# Minibinder recognition of a two-component response regulator

The target was a two-component system response regulator from Rhodobacterales.

Target sequence: MPDCALTQDILIVEDNDDDFEAVERALTRQRQVANPIRRFRDGEEVWNYLTGNGKFSDTGVPRHPGLVLLDLNMPGIDGRQVLARIRSNHDLARIPVVIMTTSVDERDVEDCYAEGANTYLRKPVSWTEFSETVGQLYDYWFRFALRPK

Starting binder sequence: SEEEALIAYFVRVAKLALKFNKQFLKLFEKRIKEAKEAGDEKETEKLKERARTNLEVPGGPMAIMGERFGEKSPAMRENVETQKRLEEQAAAL

Predicted structure:
């Protein structure tokens, strides 16, 4: 049976510990998101997880996550490559992907949308504004359809 | 009332989503134009398909909000109509 959106994992692909902790705090403490959060430090790791390969081969293909928060600038397979792989895989192509980055380069934004990103967020100086935006986007994709009347 | 507050909140949530969808479509139109001018037919067709699939989500959140709140909220009906226009624009690319 499919899980409801409120229990689906949120994947955060972020190598920087401070940035990860800020995003996690925004979701769990400030927005009180109940979804399990799973962190990956690079694109190869999250791709292997999503496809049940590499060190995840024993556990196999996981349940679909409800949302992927993806940093662009990572060693190895960068976030744009991860996004392109997700969108080209028929089974994964509809997973919502929110790009997070410090990049101000408009070409980076264009490339992400061209590869199929749902949202592109610049990492802010103020995490309060970020927390509010992420919370509203979470409610848009997950909480609205499953909320009691 | 609590229902009115909930509707108002989700009207704002829908407007935020539309803001991102409009930004998405504008940038997609730019990339498709560039790919056409470069003669890259494979990239052009890939971009067109992604523009449609990223915005056209049958049974997606905007449709659900329209079903749930549209009769009680003119603002939500406007959000749903705006999303439909964006989807038509994406299909026309």
């Amino acid at each position: 049976m499919p899980d409801c959106a409120l229990t689906q994992d949120i994947l955060i692909v972020e190598d920087n510990d401070d940035d990860f902790e800020a995003v996690e705090r925004a979701l769990t403490r400030q927005r009180q998101v109940a979804n399990p959060i799973r962190r990956f430090r690079d694109g190869e790791e999250v791709w292997n997880y999503l496809t049940g390969n590499g060190k995840f081969s024993d556990t196999g293909v996981p349940r679909h996550p409800g949302l992927v928060l993806l940093d662009l600038n990572m060693p190895g397979i960068d976030g744009r490559q991860v996004l392109a792989r997700i969108r080209s895989n028929h089974d994964l192509a509809r997973i919502p992907v929110v790009i997070m980055t410090t990049s101000v380069d408009e070409r980076d934004v264009e490339d992400c949308y061209a590869e199929g990103a749902n949202t592109y967020l610049r990492k802010p100086v103020s995490w309060t504004e970020f927390s509010e935006t992420v919370g509203q986007l979470y409610d848009y994709w997950f909480r609205f359809a499953l909320r009691p009347k | 009332s609590e229902e009115e507050a909930l509707i108002a909140y989700f009207v704002r949530v829908a407007k935020l989503a539309l803001k991102f969808n409009k930004q998405f479509l504008k940038l997609f139109e730019k990339r498709i134009k560039e790919a056409k001018e470069a003669g890259d037919e494979k990239e052009t067709e890939k971009l067109k398909e992604r523009a449609r699939t990223n915005l056209e989500v049958p049974g997606g959140p905007m449709a659900i909000m329209g079903e749930r709140f549209g009769e009680k909220s003119p603002a939500m009906r406007e959000n749903v109509e705006t999303q439909k226009r964006l989807e038509e624009q994406a299909a026309a690319l």

All structures and effects on binding were computed, and none was tested experimentally.

## The surface around target Y113 and E115

In the first trial, R to Y at position 50 was predicted to weaken binding relative to the starting design, which remained the running best. On binder helix 2, R50 had lain against target R87 and formed a salt bridge with target E115. The variant could not be placed reliably on the target, so a poor fit of the bulky ring was only a possible explanation.

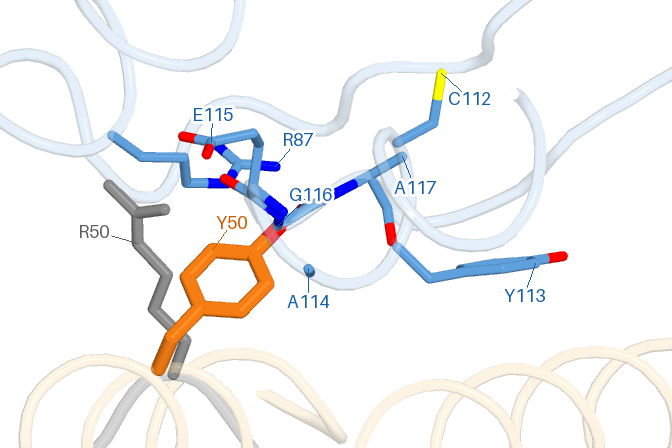
R to Y at position 50, overlaid on the earlier design's pose, with the old side chain gray, the new one orange and target residues, including R87 and E115, blue. The close-ups each come from a single predicted structure, whose polar contacts are dashed; the discussion ignores those that don't recur across predictions.

Against the running best, F to W at position 24 left predicted binding about the same and was not kept. Either ring on helix 1 rested against target Y113, and the larger indole found no additional partner.

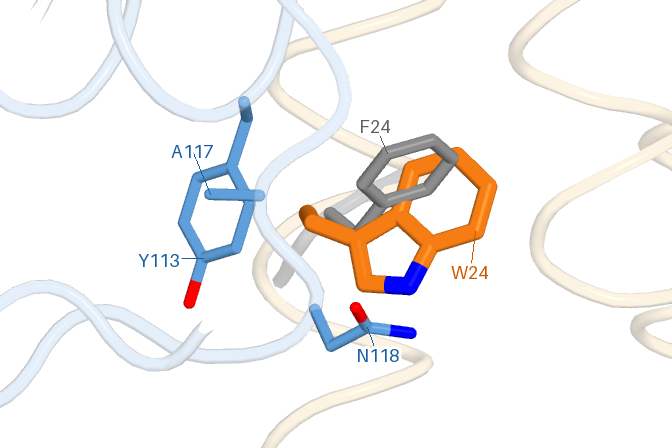
F to W at position 24, near target Y113, A117 and N118.

## The region around target Y140 and F144

Introducing F to A at position 10 increased predicted affinity, giving a new running best. On helix 1, F10 had touched target D139 and F144. Alanine retained only F144, but binder L6, Y9 and V13 now reached that ring too, suggesting that a small side chain let its neighbors settle closer.

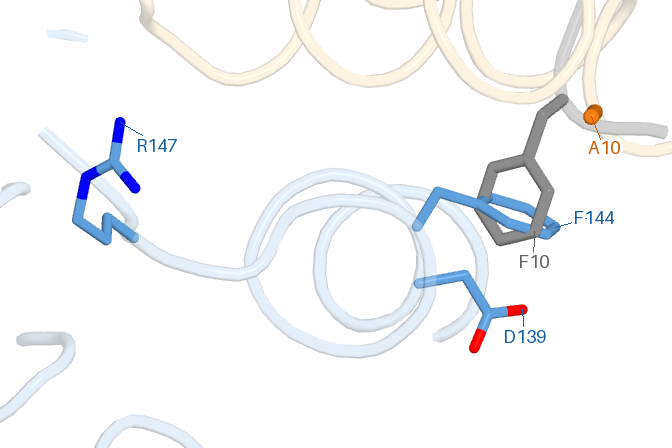
F to A at position 10, near target D139, F144 and R147.

The next mutation, A to M at position 10, was classed as affinity-lowering in the predictions, so alanine stayed. Methionine still touched target F144, but binder Y9 and V13 lost their hold on it. Like phenylalanine, it probably took up room that the helix needed to approach the target.

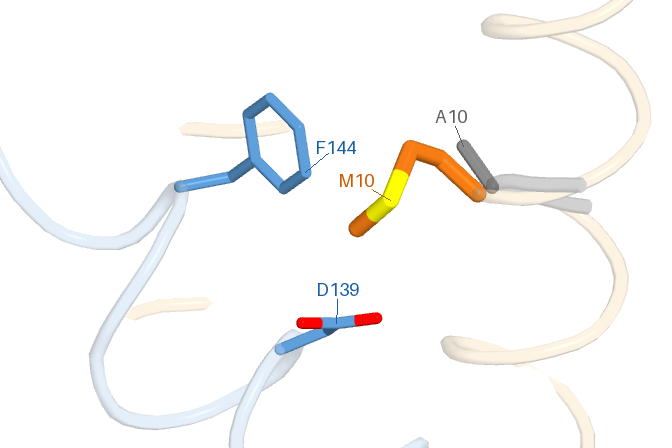
A to M at position 10, beside target D139 and F144.

With I to V at position 64, modeled engagement remained steady, and isoleucine was retained. Both branched side chains on helix 2 met target A145. Valine added target R147, while binder K30 lost contacts with target E106 and E110, changes that may have offset each other.

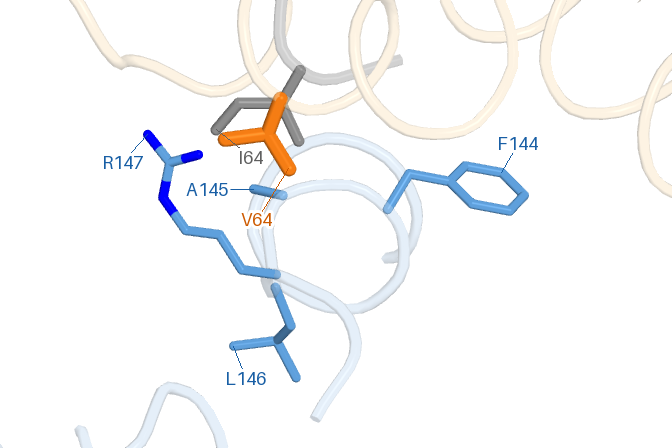
I to V at position 64, near target F144, A145 and R147.

The variant with E to S at position 56 showed essentially unchanged predicted binding and was set aside. On helix 2, E56 had hydrogen-bonded to target Y140, whereas serine made no lasting contact. That bond apparently contributed little, perhaps because water could replace it.

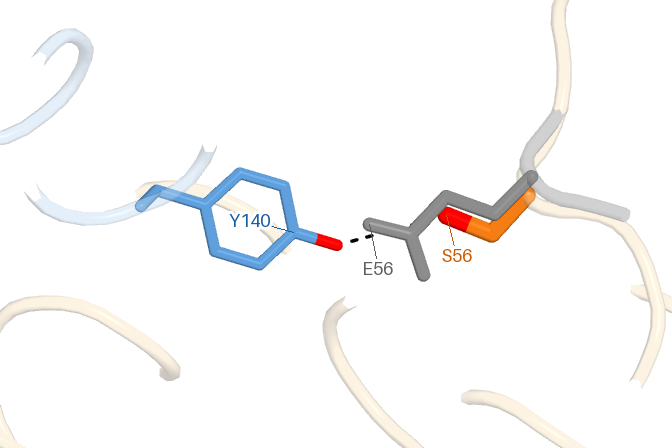
E to S at position 56, beside target Y140.

## Along binder helix 1

The predicted effect of L to V at position 27 was stronger binding, and valine joined A10 in the running best. It preserved leucine's contacts with target E110 and Y113 and added A114, while binder Q23 gained a hydrogen bond to target Y113. Closer packing around the shorter side chain seemed to outweigh the loss of salt bridges to target E106 and R107.

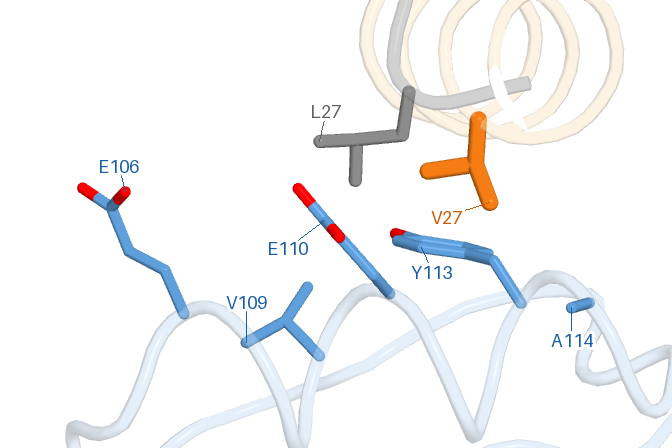
L to V at position 27, near target E110, Y113 and A114.

Compared with this running best, Y to Q at position 9 was predicted to make a poorer binder and was dropped. Tyrosine had hydrogen-bonded to the target's R31 and D139 while lying against its Q136, D139 and F144. Glutamine bonded to target D139 and R143 but kept only the F144 packing, suggesting that polar bonds could not replace the broad aromatic surface.

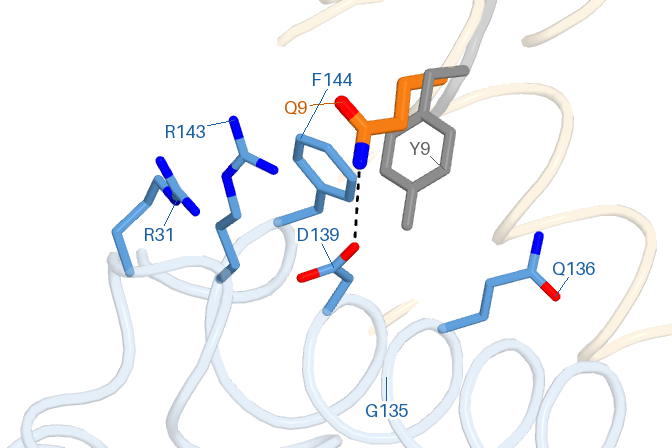
Y to Q at position 9, among target R31, Q136, D139, R143 and F144.

Introducing L to R at position 16 decreased computed affinity, so leucine stayed. It had nestled against target Q136 and L137, whereas arginine hydrogen-bonded to target T133 and Q136 and left L137. The new bonds probably did not repay the lost hydrophobic contact and the cost of partly dehydrating a charge.

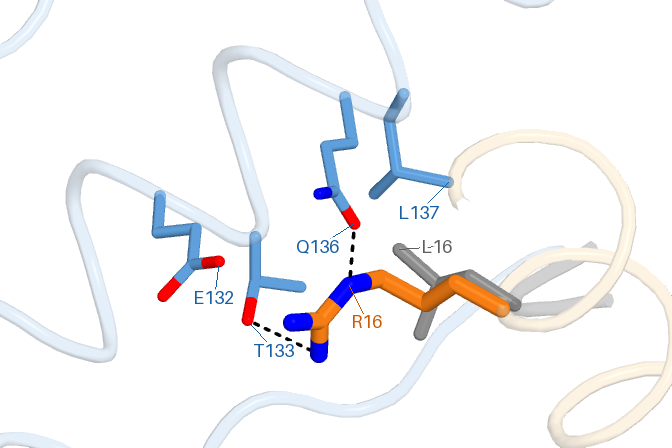
L to R at position 16, near target T133, Q136 and L137.

## The loop at target R147

The mutation E to K at position 67 was predicted to preserve affinity and was not adopted. On helix 2, glutamate had formed a salt bridge with target R147, while lysine had no stable partner. Tolerance of the charge reversal suggested that this ion pair was dispensable.

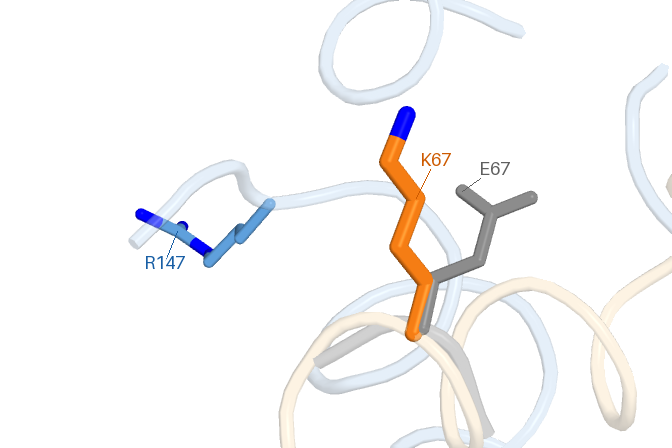
E to K at position 67, beside target R147.

## Facing target Y113 through G116

With F to Y at position 24, engagement was expected to hold steady, and the running best stood. Both rings contacted target Y113 and G116, and the added hydroxyl made no hydrogen bond to the target.

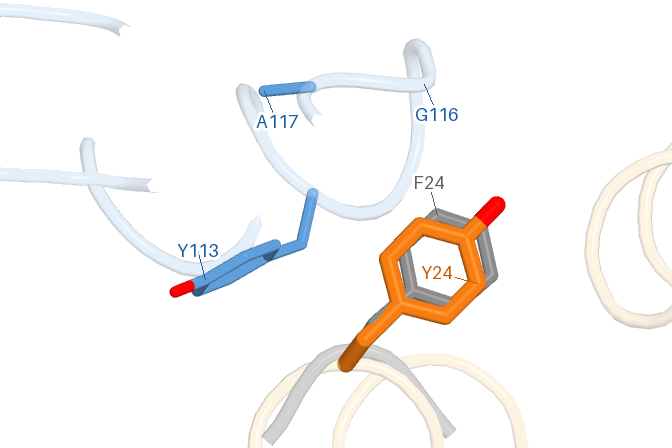
F to Y at position 24, near target Y113, G116 and A117.

The variant with F to Y at position 28 showed similar predicted binding and was not carried forward. This helix 1 ring stayed against target Y113 and A114 and gained hydrogen bonds to their backbone. Binder F24 and V27 lost some packing, however, which may have canceled any benefit.

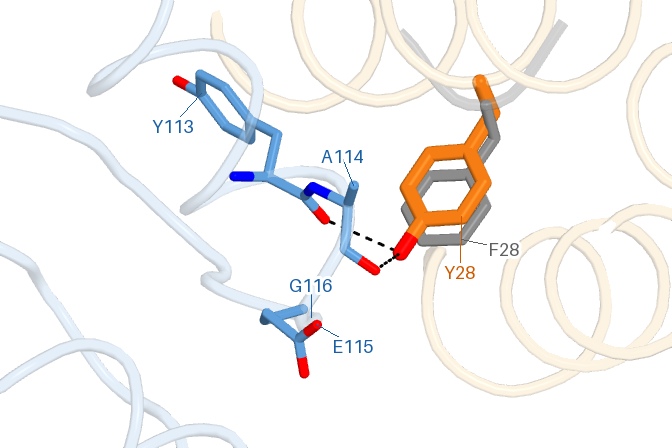
F to Y at position 28, beside target Y113 and A114.

For F to A at position 24, the computed change was an increase in binding, and A24 entered the running best. Alanine still touched target Y113, though no longer G116. On helix 2, binder K46 gained a salt bridge to target E115 and binder L47 reached target A114, while some other contacts lapsed. Since all three aromatic residues had behaved alike, removing the ring plausibly allowed the helices to seat better.

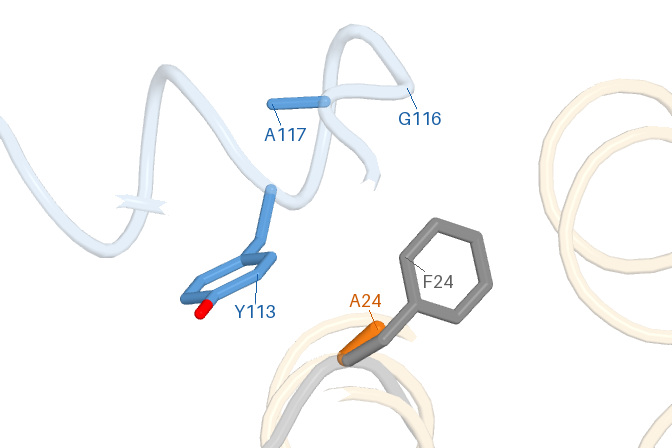
F to A at position 24, near target Y113, G116 and A117.

## Along binder helix 2

Against the running best, E to I at position 56 was predicted to make little difference and was not kept. By now E56 contacted target R94 through a hydrogen bond from the binder's backbone. Isoleucine made no persistent contact and, like serine, was tolerated.

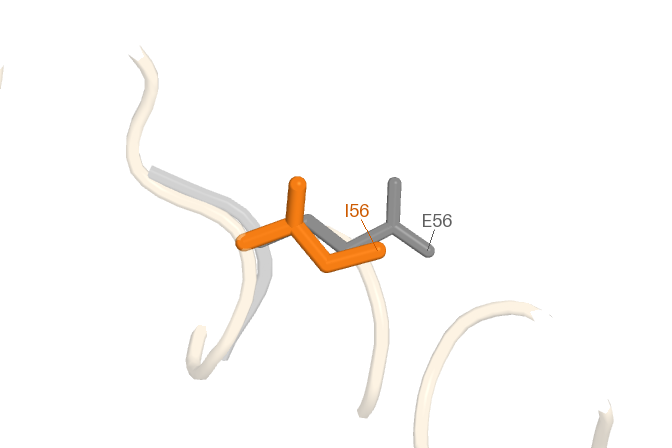
E to I at position 56, with no target residue close enough to be drawn.

Introducing R to L at position 50 left modeled affinity about the same, and arginine remained. Leucine gave up the salt bridge to target E115 and hydrogen bonds to target S88 and the E115 backbone, yet preserved packing against target R87 and E115. The earlier setback with tyrosine therefore seemed more a matter of shape than of lost charge.

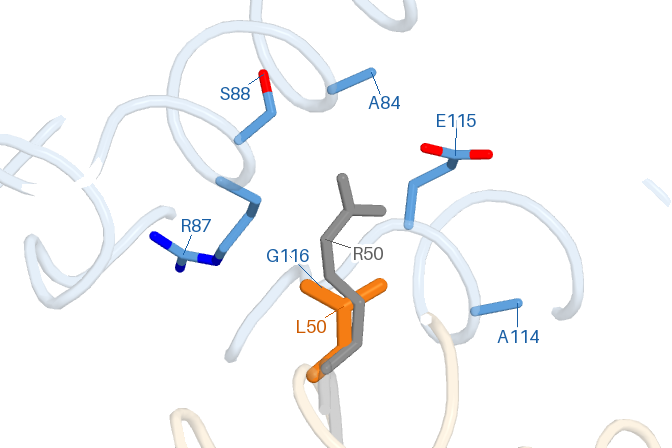
R to L at position 50, near target R87, S88 and E115.

The mutation N to L at position 54 was computed to be affinity-preserving and was passed over. Asparagine's hydrogen bonds to the backbone of target G116 and A117 gave way to packing against target R87 and G116, apparently an even exchange.

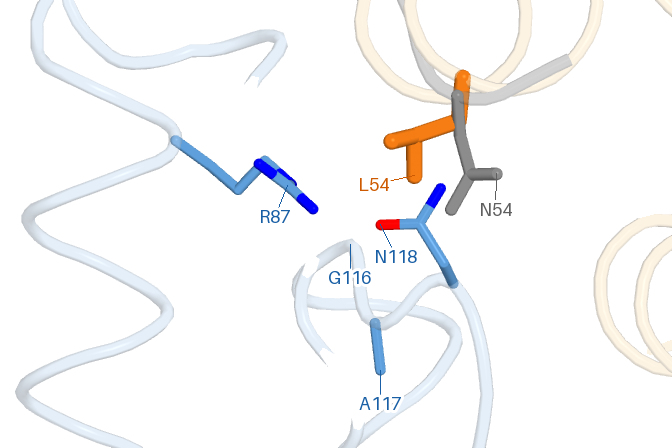
N to L at position 54, near target R87, G116 and A117.

## From target Q136 to R147

With E replacing valine, V to E at position 13, predicted engagement faded, and the running best was unchanged. On helix 1, V13 had fitted against target Q136, Y140 and F144. Glutamate hydrogen-bonded to Q136 but lost Y140 and sat near target D139. Repulsion between the carboxylates and poorer hydrophobic packing were both plausible causes.

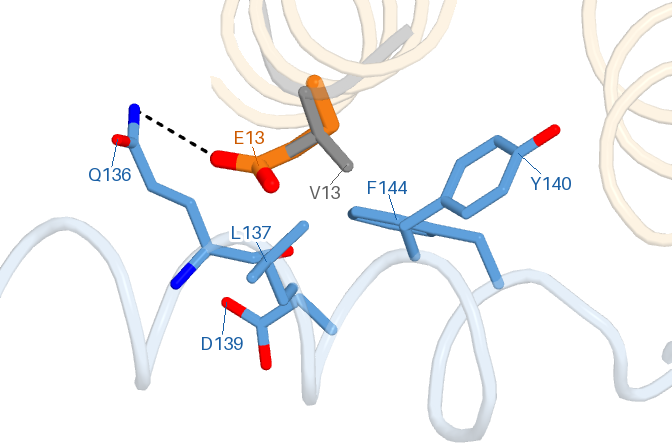
V to E at position 13, among target Q136, D139, Y140 and F144.

The variant with G to E at position 60 showed better predicted binding and became the running best. Glycine had made no regular contact and glutamate only grazed target R147, so direct contacts hardly explained the gain. Nearby, binder E56 formed a salt bridge with target R94, and binder V57 met target R94 and W141. Replacing a flexible glycine may have steadied this part of helix 2.

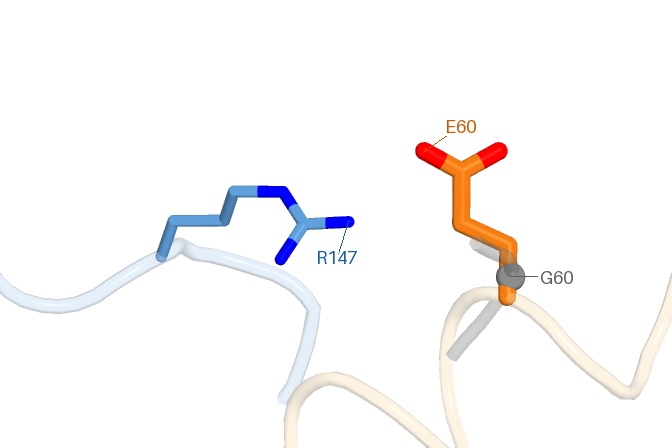
G to E at position 60, near target R147.

## The interface as a whole

The overall best design combined F to A at positions 10 and 24, L to V at position 27 and G to E at position 60. It was predicted to bind far better than the start, with a confidently modeled interface.

Final binder sequence: SEEEALIAYAVRVAKLALKFNKQALKVFEKRIKEAKEAGDEKETEKLKERARTNLEVPGEPMAIMGERFGEKSPAMRENVETQKRLEEQAAAL

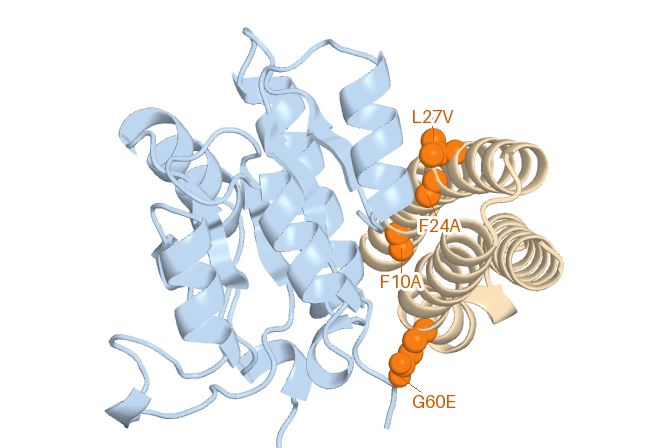
The final complex, with the target pale blue, the binder pale orange and side chains that differ from the start as orange spheres.

The predictions favored a largely hydrophobic helix 1 face, with aromatic Y9 and aliphatic V13 and L16 covering the target from Q136 to F144. Small side chains suited the positions alongside: alanine at 10 against target F144, and alanine at 24 and valine at 27 against target Y113. Binder F20, P61, M65 and F69 supplied further modeled packing but were never varied.

On helix 2, the predictions preferred glutamate to glycine at 60 and tolerated the loss of individual polar contacts at 50, 54, 56 and 67. They argued against bulk at 10 and 24, tyrosine at 50, glutamine at 9, and charged replacements such as glutamate at 13 or arginine at 16, even where these brought new hydrogen bonds.